# Minibinder substitutions against a GreA/GreB family elongation factor

The target is a GreA/GreB family elongation factor from Paenibacillus.

Target sequence: MSHSLHAAAVREEWIRQLLYFDENRYTLMEKLQAYALPERLEMEQLLIRYEQTLEELVAAAEETPPSVVLVGSRVMIRFEDTLDQERFVIALPDGGSLESGSISCLSPVGRALLLSRPGDKVKIRTPEERYEVTVLEHEFAPAVRLPRPIRRTV

Starting binder: LLKLLKKFLLTMDTEDVLRMALYLRSLFDEGSDIYNELDKLIKKIEEFIDVDEEEMYEGAEEVTYKLFEFYPEIKEAVEEQ

A model of the two together, with the target as the first chain:
Amino acid sequence: MSHSLHAAAVREEWIRQLLYFDENRYTLMEKLQAYALPERLEMEQLLIRYEQTLEELVAAAEETPPSVVLVGSRVMIRFEDTLDQERFVIALPDGGSLESGSISCLSPVGRALLLSRPGDKVKIRTPEERYEVTVLEHEFAPAVRLPRPIRRTV
Amino acid sequence: LLKLLKKFLLTMDTEDVLRMALYLRSLFDEGSDIYNELDKLIKKIEEFIDVDEEEMYEGAEEVTYKLFEFYPEIKEAVEEQ
């Protein structure tokens, strides 16, 4: 019973994200046009792969947690130059990332982590520097899932 | 200030960081150390994003004030300059 409700809530979040990308297609493509060609092409391809992945997850009668990092994932990484560990929650663009303490999926960290798996070594490029990080772990925990003592969130 | 902006280059959309950097640069005198450091950062960002600076000023103040609201330490760092 509770597993079915959890699975349904997770699937509804993935559908909500698909709707977001469909409703905001032109705005997102216009935003990507600002980037230089290496980044622009990579970001465009990433969004296509991300949407395809969501469609596959929604279509599956999934019983297991997602194996890759998605928007809504809490991700622990290690910077390989300093061995510092950081935790991020990945959000949709303009999804209130500053207020919630999450990072945009279009930020250098966010887009590099999308669709990664634990153990992956991922390169992050910024205008200032390049980083290599290792994905240590992740948990799909949408930002809107704050505990409520009495009522259930649908 | 620049250490904080470097952190935001990792975690914010790059164009928002550019907007903020452009606005912040406009607050300081040309030739000052902070102006020159912001200018260097802006030039590096512009190698990454192919945009017209004039068009990026649109909304730059809004992005910066939203950031000040959530990260007051940046506002304090700017005021110390």

All structures here are modeled, and every outcome is a prediction drawn from the modeled interface rather than a measurement.

## Binder helices 1 and 3 and the target's P127 loop

Step 1 introduces L9E and L10F into the starting binder, which serves as the template. L9 rests on target P127 and E128, while L10 sits among target F79, V109, T126 and Y131 and forms a backbone hydrogen bond with V109. Predicted affinity is far lower, and no reliable binding mode emerges. A carboxylate may be repelled by target E128, or phenylalanine may crowd the leucine's site, but the effects cannot be separated.

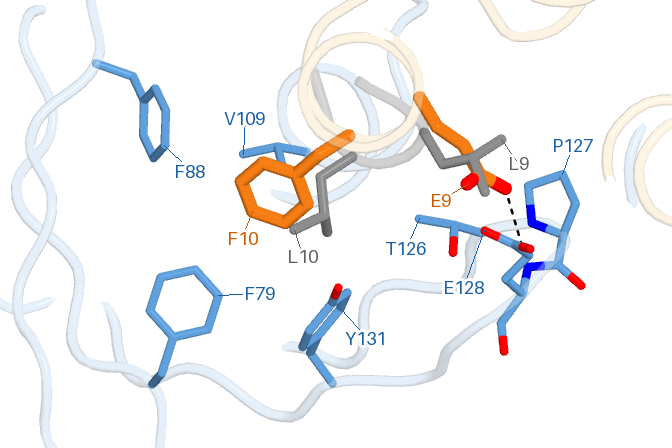
L10F and L9E near target F79, V109, P127 and E128, with old side chains in gray, new ones in orange and target residues in blue. Here and below, any dashes link polar atoms that lie close in one sampled model; the text follows the consensus of the predictions, so the two can differ.

Step 2 pairs L10S, at the same largely hydrophobic site, with K44I in helix 3. K44 lies against target E128 and forms a salt bridge with it. The variant ranks far worse and cannot be placed with confidence. Losing either the nonpolar bulk of leucine or the charge pair could be responsible.

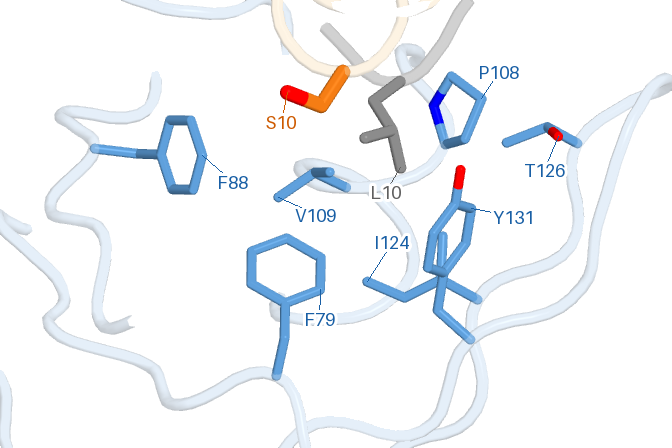
L10S, superimposed on the template's pose, with target F79, V109, T126 and Y131.

Step 3 combines L9R, T11W, I49E and Y71M. In the template, L9 touches target P127 and E128, T11 touches target F88 and I103, I49 touches target A34 and Y35, and Y71 has no stable partner. The set is expected to hurt binding greatly, and its pose is uncertain. Two nonpolar contact residues become charged and a small one becomes very large, so several causes are plausible.

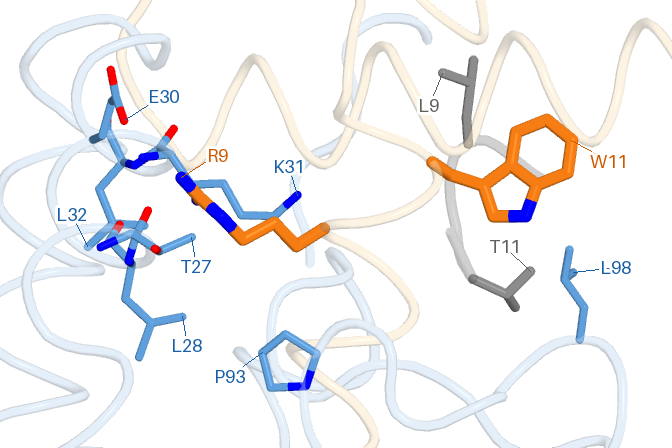
T11W and L9R, superimposed on the template's pose, with target K31, L32, P93 and L98.

In step 4, E15W replaces a salt bridge partner of target K31. F48L replaces a ring that lies on target E39 and R125 to P127, in a residue whose backbone bonds to target A36. The variant scores level with the template and is not kept. W15 lies against target K31 and Y35, while L48 contacts target Y35 and E39 and retains the backbone bond. New packing may offset the lost contacts.

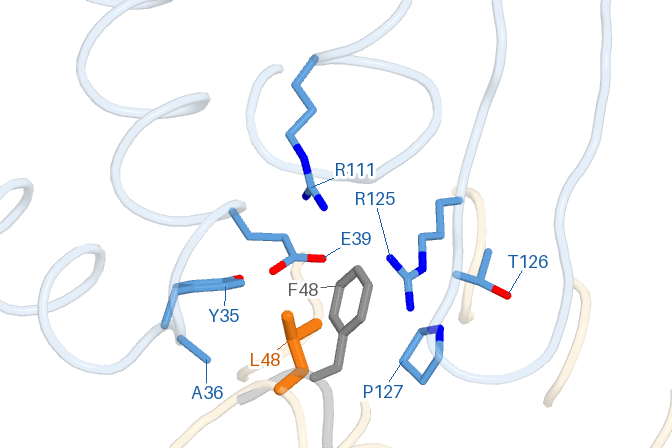
F48L with target Y35, A36, E39 and R125 to P127.

Step 5 makes L10V, shortening the side chain between target F79 and V109, and V51R, in a loop residue that only grazes target A34. Predicted affinity is about the same, and the template stays. However, the binder adopts a different pose in which neither new residue holds a target contact, so the tie does not show that valine fits the original site.

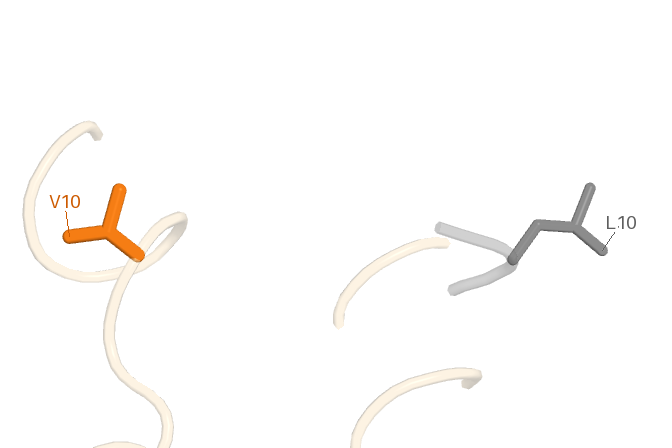
L10V with the two binders superimposed and no target residue near enough to draw.

Step 6 tests K6F, where the lysine just brushes target Y131, with K44L, where it pairs with target E128. The combination is computed to be strongly unfavorable, with no dependable pose. Removing positive charge beside the acidic target residues E128 and E129 is a possible cause.

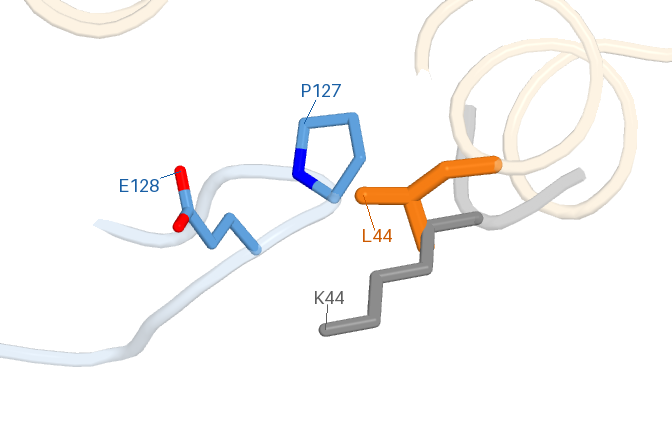
K44L beside target P127 and E128.

## The target strands around F88

Step 7 makes the single substitution T11I at the end of helix 1, where threonine contacts target F88 and I103. Predicted affinity is higher, and the variant becomes the template. I11 keeps both partners and reaches target L98 in this model, although binder L9 and L41 lose packing on target E128 and binder F70 on target L98. Exchanging a hydroxyl for nonpolar bulk, while keeping the branched shape, probably suits this hydrophobic surface.

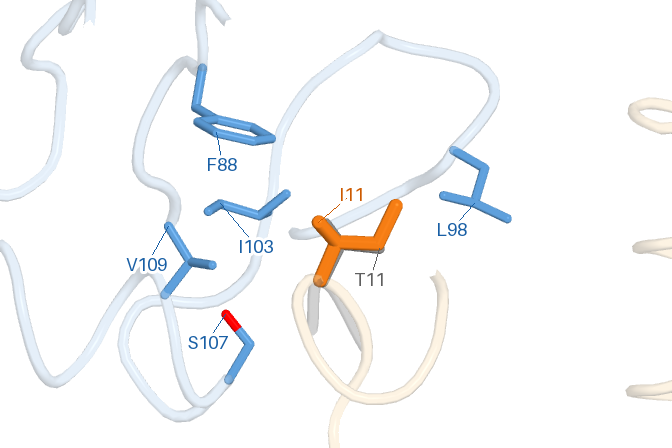
T11I among target F88, L98, I103 and V109.

Step 8 brings together K7R and L41A. K7 has no persistent target contact, and L41 is now only marginally in touch with target E128. This pair ranks better, and both substitutions are carried forward. R7 forms a salt bridge with target E86, while A41 stays at the margin. Elsewhere, binder L9 regains target E128 and binder E15 gains a backbone hydrogen bond to target Y35. The longer reach of arginine is an appealing explanation, but neither substitution is tested alone.

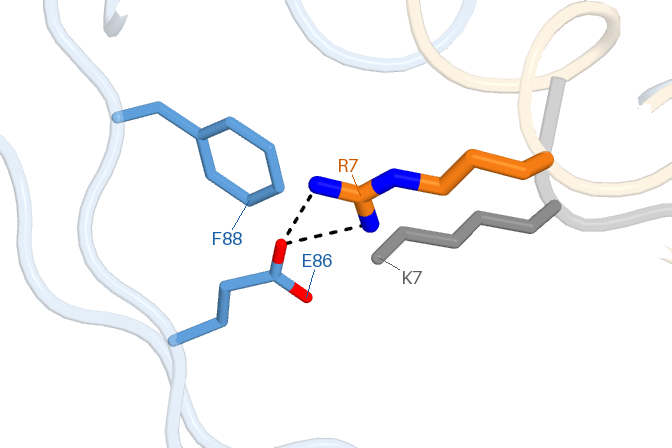
K7R with target E86 and F88.

## The interface around target Y35

Step 9 applies E15Q and A41E. E15 contacts target K31 and Y35, with a salt bridge to the former, and A41 lies just within reach of target E128. The pair is computed to be roughly neutral and is set aside. Q15 hydrogen bonds to the backbone of target K31 and rests on target A34 and Y35, while E41 puts a like charge near target E128. Either both changes matter little or they cancel.

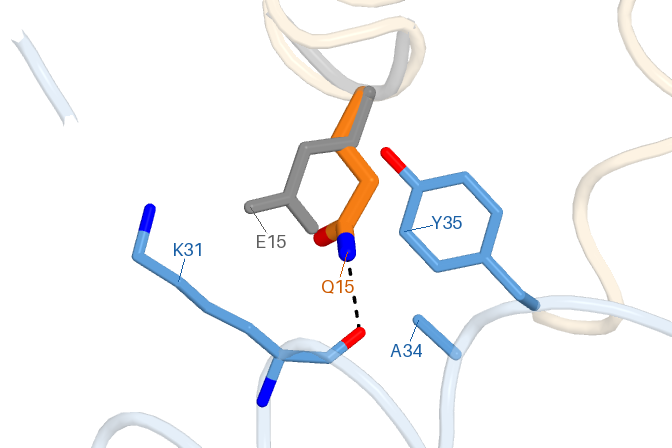
E15Q with target K31, A34 and Y35.

Step 10 changes only I49L, in a loop residue resting on target Y35. The ranking is essentially unchanged, so isoleucine stays. L49 adds target A34 and binder F48 gains target Y35, but binder E15 loses some contact with target K31 and Y35. The two isomers appear to serve this surface equally well.

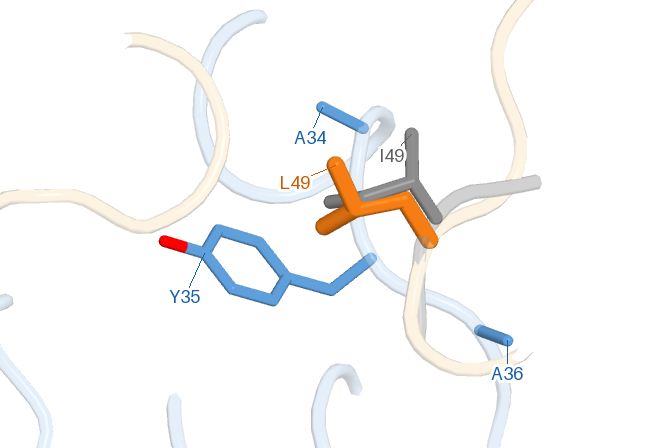
I49L with target A34, Y35 and A36.

Step 11 combines T14W, E47L, F48I and F70M. T14 lies on target Y35 and shares a backbone hydrogen bond with it, and E47 skims target A36. F48 covers target E39, T126 and P127, while F70 touches target L98 and R151. The variant scores far below the template. W14 spreads onto target E39, P108, T126 and P127, whereas I48 packs only against P127. L47 remains marginal, and M70 meets target L98 and E99. Tryptophan may be intruding on the space that position 48 normally fills, and its broader contact does not rescue the set.

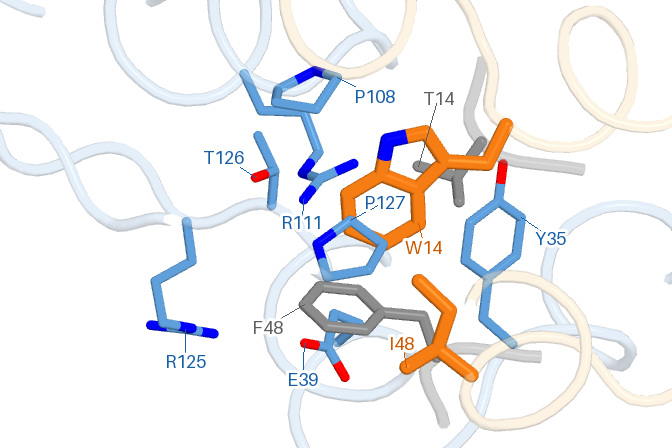
F48I and T14W with target Y35, E39, P108, T126 and P127.

Step 12 makes M12L, in a residue that lightly touches target S107 and P108, and E69D, in one with no stable contact. They are expected neither to help nor to hurt appreciably, and are not retained. L12 remains peripheral and D69 finds no partner, as might be expected of conservative changes away from the main contacts.

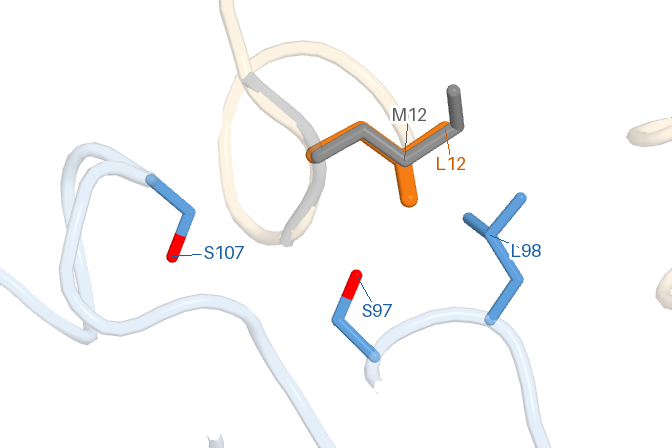
M12L near target S97, L98 and S107.

Step 13 introduces F48Y and I49Q, altering the neighbors that cover target E39, T126 and P127 and target Y35, respectively. Predicted affinity is much lower. The binder moves to a different pose, and neither residue keeps a steady contact. Added polarity in this nonpolar pair may destabilize the original arrangement, though either substitution could dominate.

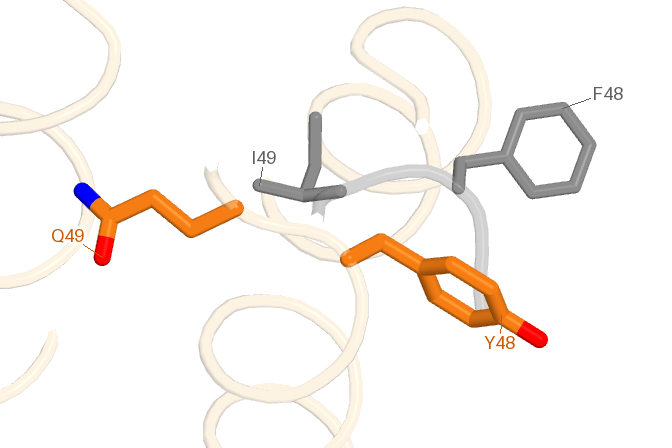
F48Y and I49Q with the two binders superimposed and no target residue near enough to draw.

## The acidic edge at target E128 and E129

Step 14 tests K6Y and L9I. In the current template, K6 forms a salt bridge with target E129, and L9 lies over target P127 and E128. The result ranks far worse. Y6 rests on target E128 with no charge pair, and I9 shifts toward target T126 and P127. Binder T14 and E15 also lose contacts with target Y35 and K31. As in step 6, the lost lysine charge may matter, but so may the altered branching at position 9.

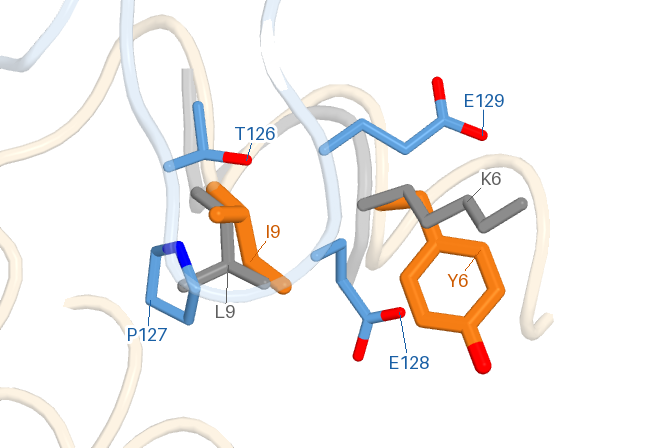
L9I and K6Y along target T126 to E129.

Step 15 combines L9I, D13L, K44M and F48V. D13 pairs with target K31 and hydrogen bonds to target S104 and the backbone of S107. K44 pairs with target E128, while L9 and F48 both lie against target P127. The set is computed to be unfavorable. L13 and M44 still touch the target, at S104 and L106 and at E128 respectively, but the polar bonds are gone. I9 packs only on target T126, and V48 on target Y35, E39 and P127. Nonpolar contact probably fails to repay the lost bonds, though no single cause is isolated.

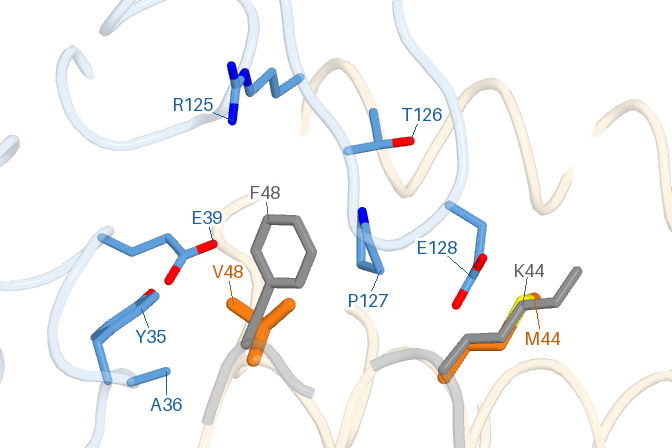
F48V and K44M with target Y35, E39, P127 and E128.

## Binder helix 5 and target L98

Step 16 makes F70E alone, replacing a ring that lies against target L98 and R151. Predicted affinity hardly moves, and the template is unchanged. E70 only grazes target L98, and binder K66 loses its contact there too. The ring therefore seems to contribute little.

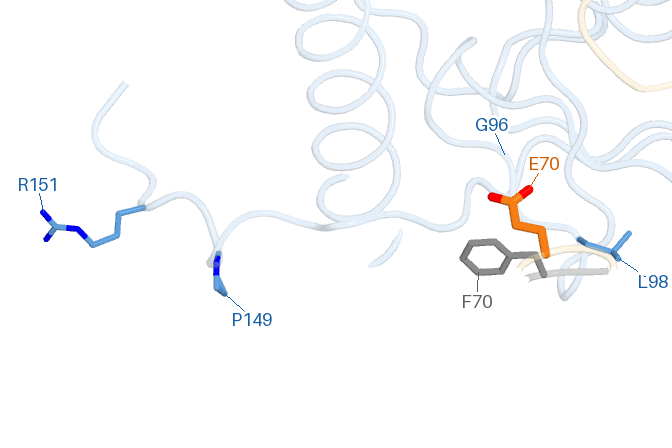
F70E with target G96, L98, P149 and R151.

Step 17 pairs K66L, at a lysine resting on target L98, with E69Q, at a residue with no regular partner. The variant scores far below the template. Neither new side chain holds a contact, and the pose shifts, pulling binder L9 off target P127 and E128 and binder L10 off target V109. The local contacts do not explain why such peripheral changes move the binder.

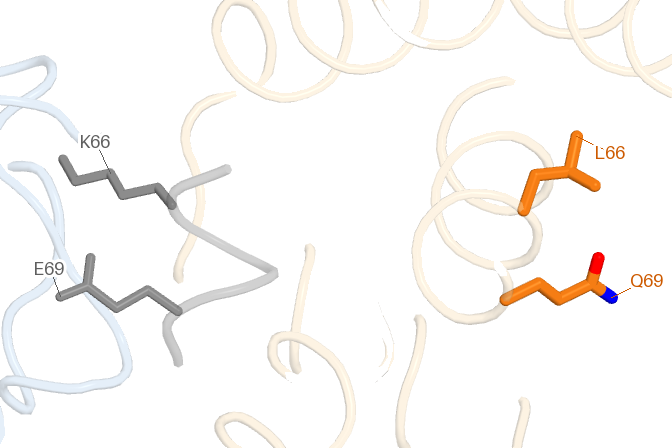
K66L and E69Q with the two binders superimposed and no target residue near enough to draw.

Step 18 combines I11F, F48M, I49Y and F70D. The template residues contact target F88 and I103 (I11), E39, T126 and P127 (F48), Y35 (I49), and L98 and R151 (F70). The variant ranks about the same and is not adopted. F11 extends to target F79, E86 and V109, M48 preserves the phenylalanine's contacts, and Y49 adds target A34. Meanwhile, D70 approaches the like-charged target E99, and binder D13 loses its salt bridge with target K31. Gains and losses may balance.

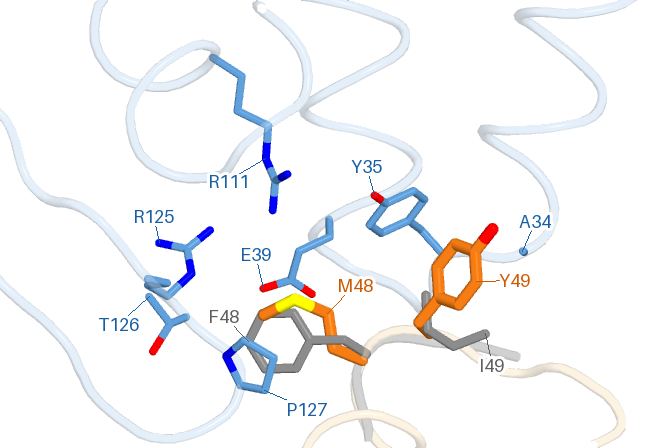
F48M and I49Y with target A34, Y35, E39, T126 and P127.

Step 19 combines E15Q, I49L, L67I and F70A. E15 contacts target K31 and Y35, I49 rests on target Y35, L67 brushes target L98, and F70 lies against target L98 and R151. The set is expected to help binding and becomes the template. Q15 bonds to the backbone of target K31 and touches target A34, L49 covers target A34 and Y35, and binder F48 gains target Y35. I67 and A70 have little or no target contact. A closer fit around target A34 and Y35 may contribute, but E15Q and I49L each appeared earlier without a gain, so the credit belongs to the combination.

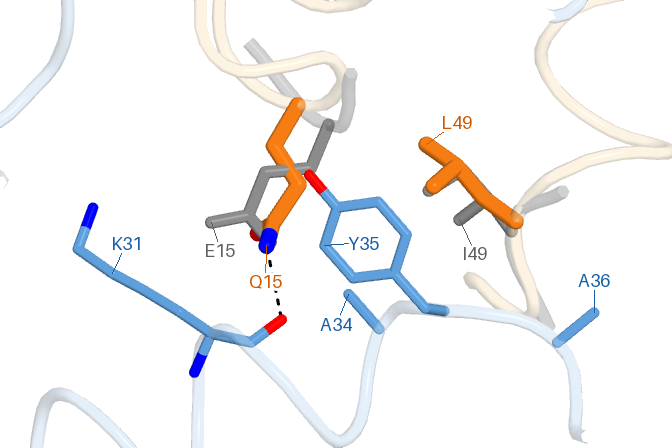
E15Q and I49L with target K31, A34, Y35 and A36.

## The resulting interface

The best design is that of step 19, carrying K7R, T11I, E15Q, L41A, I49L, L67I and F70A. It ranks far better than the starting binder, and its interface is predicted with confidence.

Final binder: LLKLLKRFLLIMDTQDVLRMALYLRSLFDEGSDIYNELDKAIKKIEEFLDVDEEEMYEGAEEVTYKIFEAYPEIKEAVEEQ

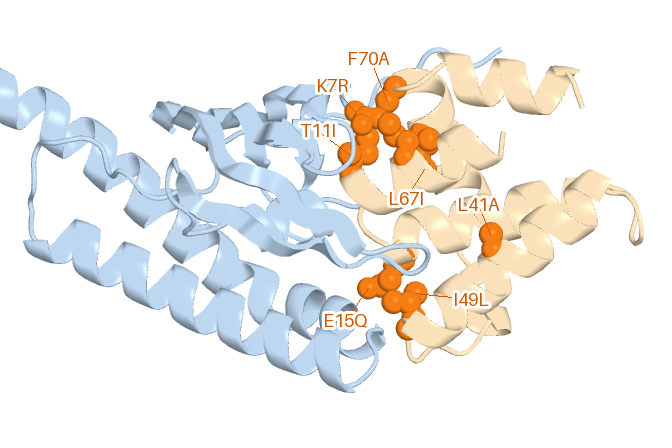
The final complex, with the target in pale blue, the binder in pale orange and side chains that differ from the start as orange spheres.

The predictions favor a nonpolar center on binder helix 1: L9 over target P127, L10 among target F79, V109 and Y131, and I11 on target F88 and I103. T11I is the only substitution shown to improve predicted affinity by itself. A second nonpolar group, binder I45, F48 and L49, covers the target from P127 to Y35, secured by backbone bonds from binder F48 and D50 to target A36 and A34. Leucine or methionine at position 48 appears tolerable in combination, and position 49 accepts leucine or isoleucine.

Around these groups, the models favor positive side chains facing target acids, with binder K6 at E129, R7 at E86 and K44 at E128. They also retain binder D13 as a hydrogen bond partner for target S104 and S107, and the small binder T14 against target Y35. Binder positions 15 and 70 are more permissive.

The changes to avoid are nonpolar or aromatic replacements for binder K6, D13 and K44, departures from leucine at positions 9 and 10, tryptophan at 11 or 14, added polarity across 48 and 49 together, and K66L with E69Q. These cautions come from combined substitutions, so the predicted cost of each one alone remains uncertain.